Q: What is the target, and where is the site?

A: It is NifW, a nitrogenase-stabilizing protein from Vibrio. The site is a mostly helical surface with a short stretch of loop.

Q: The target sequence is: MYLELESDFTEQLALLETAEDFLDYFVVDYDPELVEKKHIPLLRLFQKLLVCKPNADYATYQKSLRLAYKQISLGHEPMIAAGGCASCASDCSASGE

The starting binder, a nanobody, is: QVQLVETGGGLVQPGGSLRLSCTASGFTFDITIMNWVRQAPGKGLEWLSGILWFLGITYYADSVKGRFTISRDNAKNTLYLQMNSLQPDDTAVYFCAKGALLPPRSSPLLSGAIWGQGTQVTVSS

The two are predicted to dock like this:
Amino acid sequence: MYLELESDFTEQLALLETAEDFLDYFVVDYDPELVEKKHIPLLRLFQKLLVCKPNADYATYQKSLRLAYKQISLGHEPMIAAGGCASCASDCSASGE
Amino acid sequence: QVQLVETGGGLVQPGGSLRLSCTASGFTFDITIMNWVRQAPGKGLEWLSGILWFLGITYYADSVKGRFTISRDNAKNTLYLQMNSLQPDDTAVYFCAKGALLPPRSSPLLSGAIWGQGTQVTVSS
């Protein structure tokens, strides 16, 4: 008996192991050398952005991965402290930085 | 060096429960997909359950859905399998495995997958 993986995109997530797998699946352009060096903080930030989005769809995952990649590519430290999804979005908007 | 150590197996009566643990070291556990598989005497490997590193998303084989529960504690680098309503055909060596969740037929469980030594579960009167 085996699990059948069908059209649900969340079942496809079970096939993704590396940061490159996620970037390829969600069609996020990336520098392979950057990802090789920073895949751990990238993946941790990606999860952090999704933690309060329990029913997120493919598009939301894609946007969150793009944001995580952008922050890592700009050299931001991987410890962006989010006080929550609403707080995080408000902080980015309010600071105007 | 990756190491996985399964514990918690033993002898249990039909209808009983066991909780297996898998302690991991040598890799970044909190960004790693983890699985439970088993091998019954004289049979091939059977994938049972997987848990993604993010969002706590879990997957189960039909044979164990509703009876087994996978969980993880990233602070302790430990994977768990709670097994309820055990039956004699659940008798097997149980292994934890590091890697992506793949269906056995269309994508074999990871070539070069890292496994523990296993823990024996025997369900018998």
């Amino acid at each position: 008996m085996y699990l059948e993986l069908e059209s649900d995109f969340t079942e496809q997530l079970a096939l993704l192991e590396t940061a490159e797998d996620f970037l390829d699946y969600f069609v996020v352009d990336y520098d392979p050398e950057l990802v090789e060096k920073k895949h751990i903080p990238l993946l941790r930030l990606f999860q952090k952005l999704l933690v309060c989005k329990p029913n997120a769809d493919y598009a939301t995952y894609q946007k969150s991965l793009r944001l995580a990649y952008k922050q890592i590519s700009l050299g931001h430290e991987p410890m962006i402290a989010a006080g929550g999804c609403a707080s995080c979005a408000s902080d980015c908007s309010a600071s105007g930085e | 060096q990756v190491q996985l150590v399964e514990t918690g197996g033993g002898l249990v009566q039909p209808g009983g429960s066991l909780r297996l643990s898998c302690t991991a070291s040598g890799f970044t556990f909190d960004i790693t997909i983890m699985n439970w598989v088993r091998q019954a005497p004289g049979k091939g490997l059977e994938w049972l359950s997987g848990i993604l590193w993010f969002l706590g998303i879990t997957y189960y084989a039909d044979s164990v859905k509703g009876r087994f529960t996978i969980s993880r504690d990233n602070a302790k680098n430990t994977l768990y399998l709670q097994m309820n309503s055990l039956q004699p055909d659940d008798t097997a060596v149980y292994f934890c495995a590091k890697g992506a969740l793949l269906p056995p037929r269309s994508s074999p469980l990871l070539s070069g997958a890292i496994w523990g030594q296993g823990t024996q579960v025997t369900v018998s009167s």

How are its variants judged?

A: Each step compares a variant with the template, the best design so far. All structures and binding effects are computed rather than measured. Numbering is sequential along each chain, with no antibody scheme.

Q: How does the binder fare with I to P at position 31 and R to S at position 105?

A: It is predicted to bind more weakly than the template. I31 in CDR1 rests against target I40 and L43, while R105 in CDR3 has no consistent partner. The variant cannot be placed reliably. Proline may disturb that hydrophobic contact, but the two effects are not separated.

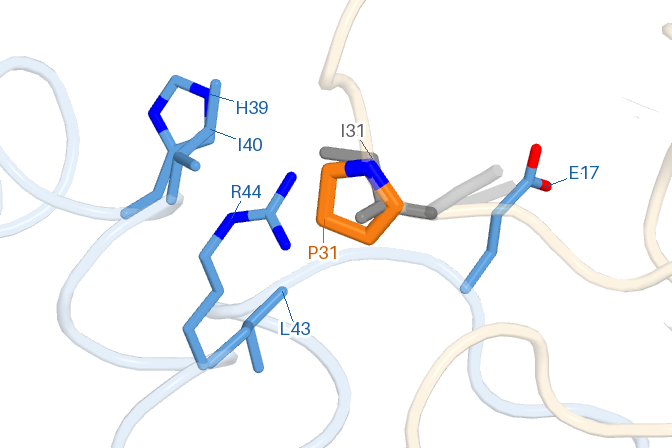
I to P at position 31 near target I40 and L43, with the old side chain gray, the new one orange and target residues blue. In every panel, a dashed line is a polar contact in that particular model; the description keeps to bonds found in a majority of the models.

Q: What affinity change is expected from W to I at position 53 with L to R at position 101?

A: A predicted decrease. W53 in CDR2 lies against target F22, L43 and Q47, and L101 in CDR3 grazes target A14 and L15. The new arrangement is uncertain. Isoleucine may cover less of the patch, though arginine could also contribute.

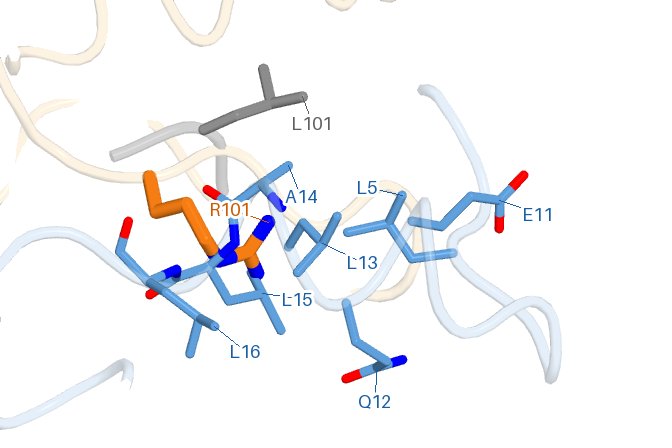
L to R at position 101, overlaid on the template's pose near target A14 and L15.

Q: Do D to Y at position 30 and W to G at position 53 make the association less stable?

A: Yes, far less stable in the prediction, with no dependable pose. The pair removes both the charge that D30 pairs with target R44 and the large ring of W53. Either loss could matter.

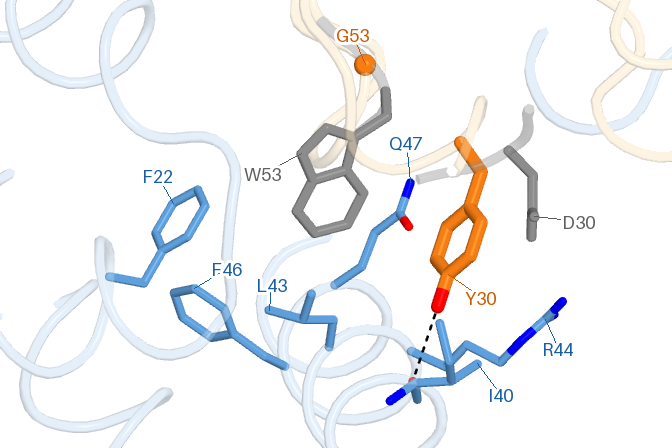
D to Y at position 30 and W to G at position 53, near target F22, L43 and R44.

Q: Is A to E at position 100 likely to gain or lose affinity?

A: It is predicted to lose affinity. A100 in CDR3 nestles against target L15 and E17. The glutamate's placement is unclear, but it plausibly crowds this spot and repels target E17.

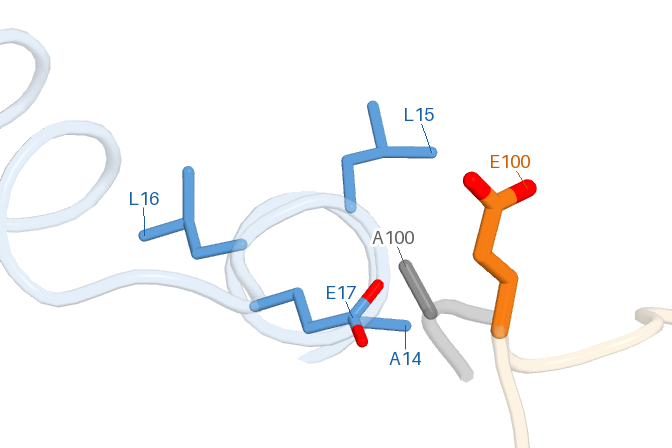
A to E at position 100, beside target L15 and E17.

Q: How does binding compare with W to N at position 53 alone?

A: It is modelled as weaker, without a trustworthy pose. This step isolates position 53: a small polar amide probably cannot replace a broad aromatic ring against target F22 and L43.

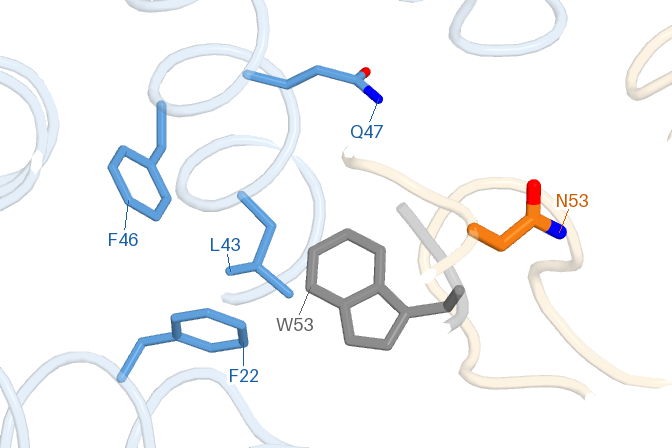
W to N at position 53, among target F22, L43, F46 and Q47.

Q: What is expected from F to E at position 54 with P to G at position 103?

A: A decrease in predicted affinity. F54 sits among target L13, F22, Q47 and Y61, whereas P103 only brushes target L15. No reliable pose emerges. Putting a charge in that largely hydrophobic patch is a plausible cost, but neither mutation is isolated.

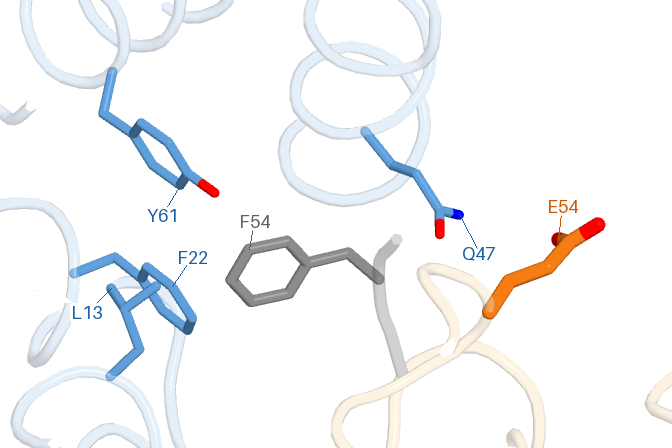
F to E at position 54, overlaid on the template's pose near target L13, F22 and Y61.

Q: Do I to M at position 33 and L to Y at position 110 destabilize the association?

A: No, it is predicted to become more stable, and this variant becomes the template. I33 only skims the target, while the more flexible M33 settles against target A14. L110 has no regular partner, while Y110 touches and hydrogen-bonds to target E17. Binder L52 loses target A14, and L55 loses its backbone hydrogen bond to target Q47. This step alone cannot apportion the gain.

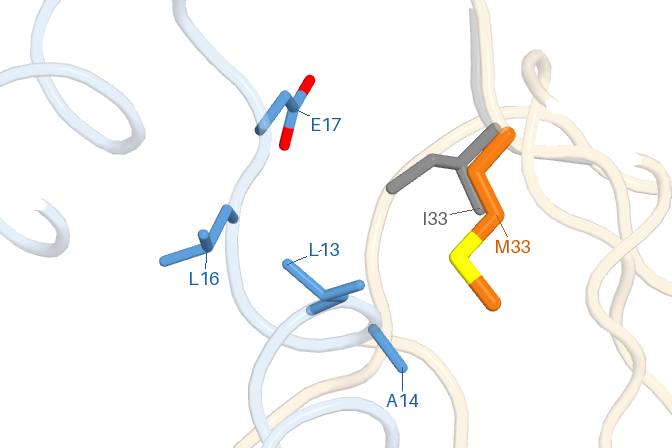
I to M at position 33, near target L13, A14, L16 and E17.

Q: Is Y back to L at position 110 likely to gain or lose affinity?

A: A gain is predicted, making this the template. The hydrogen bond to target E17 disappears, as does a contact between binder L55 and target V51, so contacts do not explain it. Only M33 now differs from the start, which credits methionine with the improvement over that design.

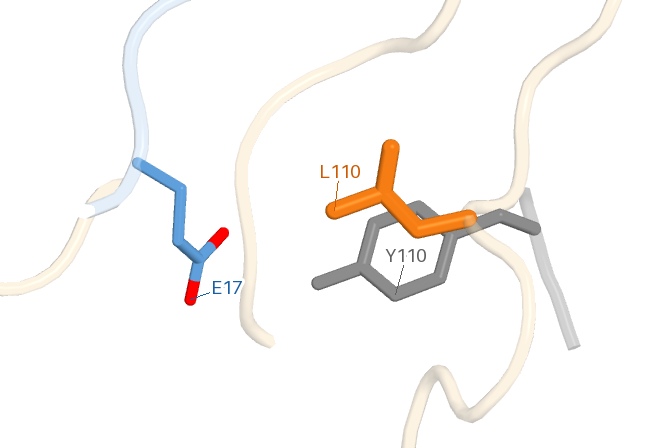
Y to L at position 110, with target E17.

Q: How does the variant with T to R at position 28 bind?

A: Far more weakly than the template, by prediction. T28 leans on target I40. Arginine has no well-defined placement, but it may be too long here or be repelled by target R44.

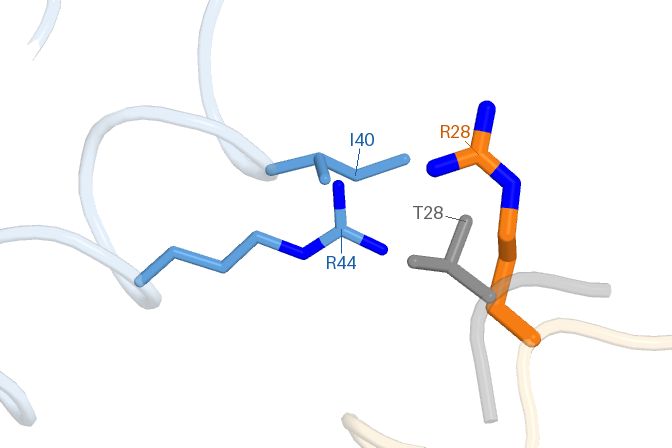
T to R at position 28, near target I40 and R44.

Q: What is the expected affinity change for Y to K at position 59?

A: A large predicted decrease, with the pose unresolved. Y59 in CDR2 hydrogen-bonds to the backbone of target T10 and lies against target T10 and A14. Lysine presumably cannot supply both the flat ring and the precisely held hydroxyl.

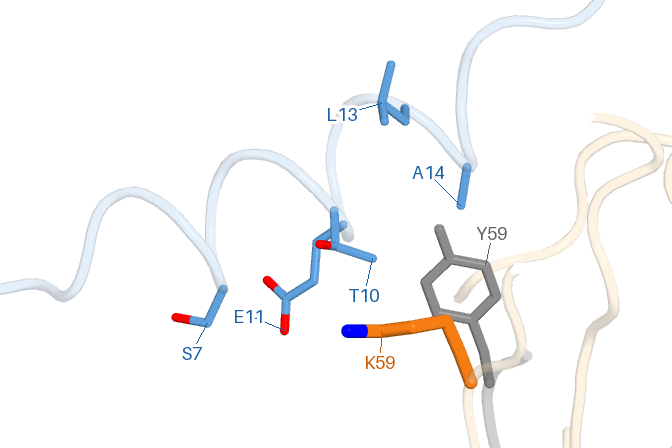
Y to K at position 59, near target T10 and A14.

Q: Does L to I at position 101 make the association less stable?

A: Yes, much less stable in the model. In this template, L101 touches target A14 and shares a backbone-to-backbone hydrogen bond with it. I101 keeps neither, and binder A100 loses target E17, although binder L52 and L102 gain target A14. Branching closer to the backbone may reshape the loop.

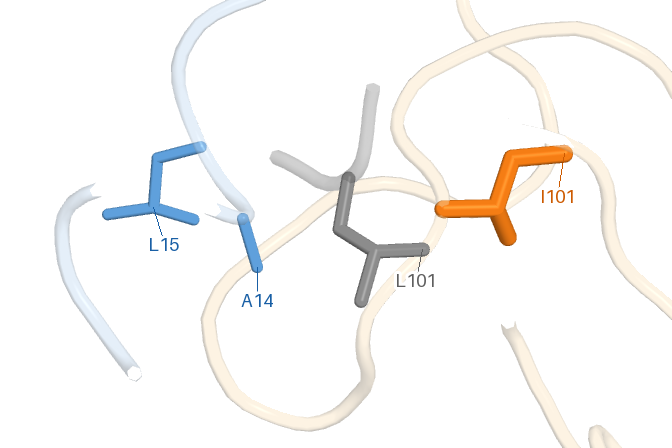
L to I at position 101, beside target A14 and L15.

Q: Would A to W at position 100 gain or lose affinity?

A: It is expected to lose a great deal. A100 fits against target L15 and E17, and its backbone hydrogen-bonds to the latter. Tryptophan yields no credible pose. Together with the glutamate result, this suggests room for only a small side chain.

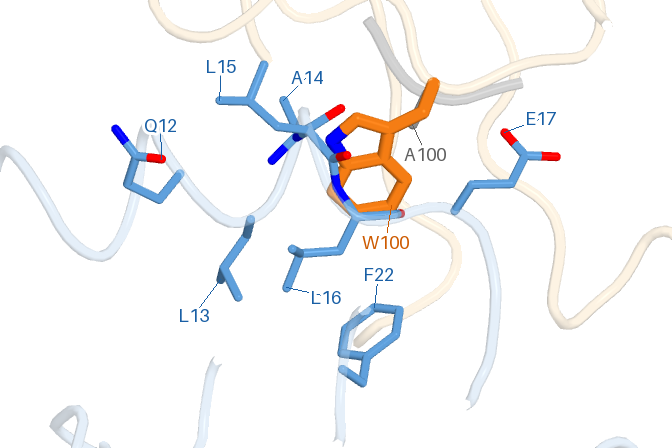
A to W at position 100, overlaid on the template's pose near target L15 and E17.

Q: How does G to R at position 99 compare with the template?

A: Predicted binding is far weaker. G99 hardly reaches target E17, and R99 forms a salt bridge with it. However, binder A100 loses target L15 and E17, and L101 loses its backbone bond to target A14. The new charge pair seems to come at the expense of the loop's fit.

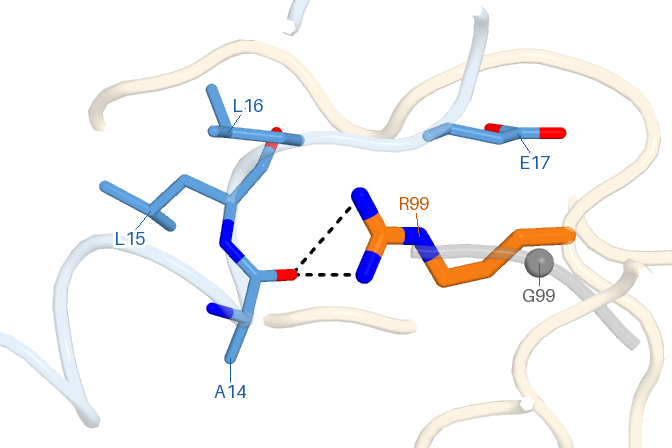
G to R at position 99 near target L15 and E17, with the old binder overlaid on the new pose.

Q: What affinity change is expected for L to G at position 55?

A: A predicted increase, so G55 joins the template. L55 contacts target L50, whereas glycine merely grazes target Y61. Binder L52 gains target A14, and L102 gains target E11 and A14, while A100 loses its packing against target E17 and L101 its backbone bond. Glycine may let CDR2 relax, but this mixed exchange does not settle the reason.

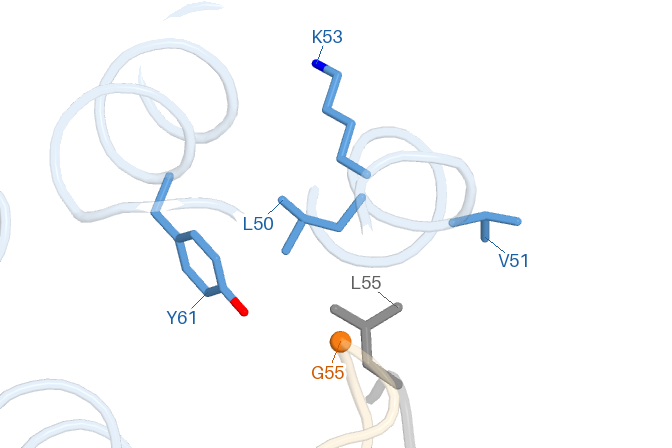
L to G at position 55, near target L50 and Y61.

Q: Does D to A at position 30 destabilize the association?

A: Yes, greatly, according to the prediction. D30 makes a salt bridge with target R44 and a backbone hydrogen bond to target Q47. The variant's pose is uncertain, but alanine cannot pair with arginine, which points to the charge as important.

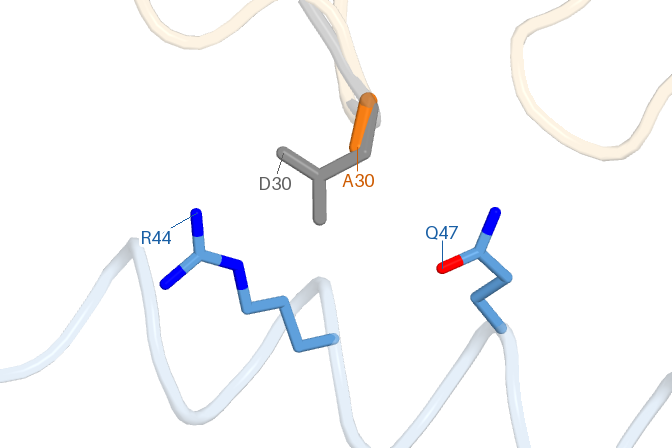
D to A at position 30, overlaid on the template's pose near target R44 and Q47.

Q: Is P to R at position 103 likely to gain or lose affinity?

A: It is predicted to gain, and becomes the template. P103 has no lasting contact here, and R103 only brushes target L15. Binder A100 regains target E17, and L101 packs against target A14 with its backbone bond restored, while L52 and L102 give up their recent gains. The benefit may be indirect, through loop shape.

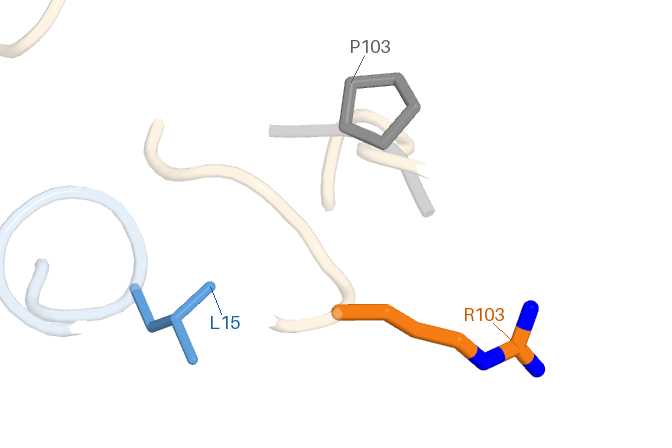
P to R at position 103 near target L15, with the old binder overlaid on the new pose.

Q: How does the variant with G to L at position 99 bind?

A: Far more weakly, the model predicts. Glycine's faint contact with target E17 goes, and leucine finds no steady partner. Binder A100 and L101 lose the same contacts as with arginine, suggesting that the loop needs glycine's small size or backbone freedom.

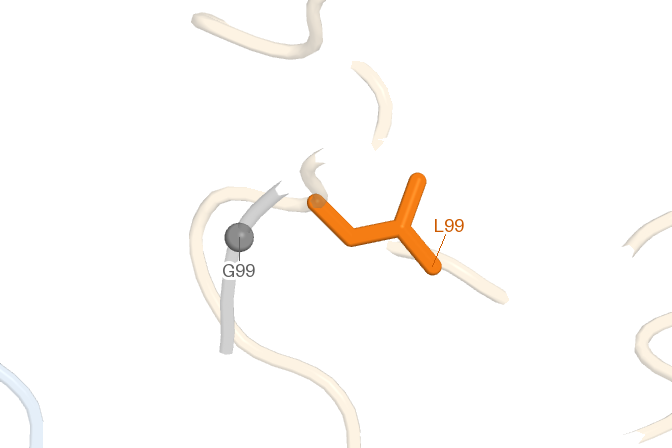
G to L at position 99, with the old binder overlaid on the new pose.

Q: Which design is best overall?

A: The one carrying I to M at position 33, L to G at position 55 and P to R at position 103. It is predicted to bind far better than the start, with a confidently modelled interface.

Its sequence is: QVQLVETGGGLVQPGGSLRLSCTASGFTFDITMMNWVRQAPGKGLEWLSGILWFGGITYYADSVKGRFTISRDNAKNTLYLQMNSLQPDDTAVYFCAKGALLRPRSSPLLSGAIWGQGTQVTVSS

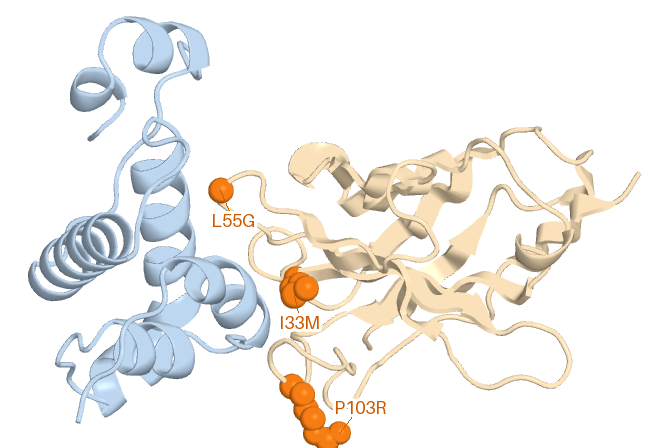
The whole final complex, with the target pale blue, the binder pale orange and side chains that differ from the start as orange spheres.

Q: What does this target want from a binder?

A: The predictions favor aromatics in CDR2: W53 against target F22, L43, F46 and Q47, Y59 at target T10 and A14, and probably F54 against target L13, F22, L50 and Y61. Glycine is preferred to leucine at 55. In CDR1, they favor acidic D30 opposite target R44, methionine at 33 against target A14, and uncharged T28 and probably I31 on target I40.

In CDR3, they favor G99, a small A100 and L101, which appear to hold the loop close to target A14, L15 and E17, and arginine over proline at 103. The final model also has binder P104 on target L15 and R105 in a salt bridge with target E11, though neither is tested alone.

The predictions argue against shrinking W53, neutralizing D30, placing positive charge at 28 or 59, adding bulk at 99 or 100, or using isoleucine at 101. A new polar contact with target E17 is not by itself a sign of a better design.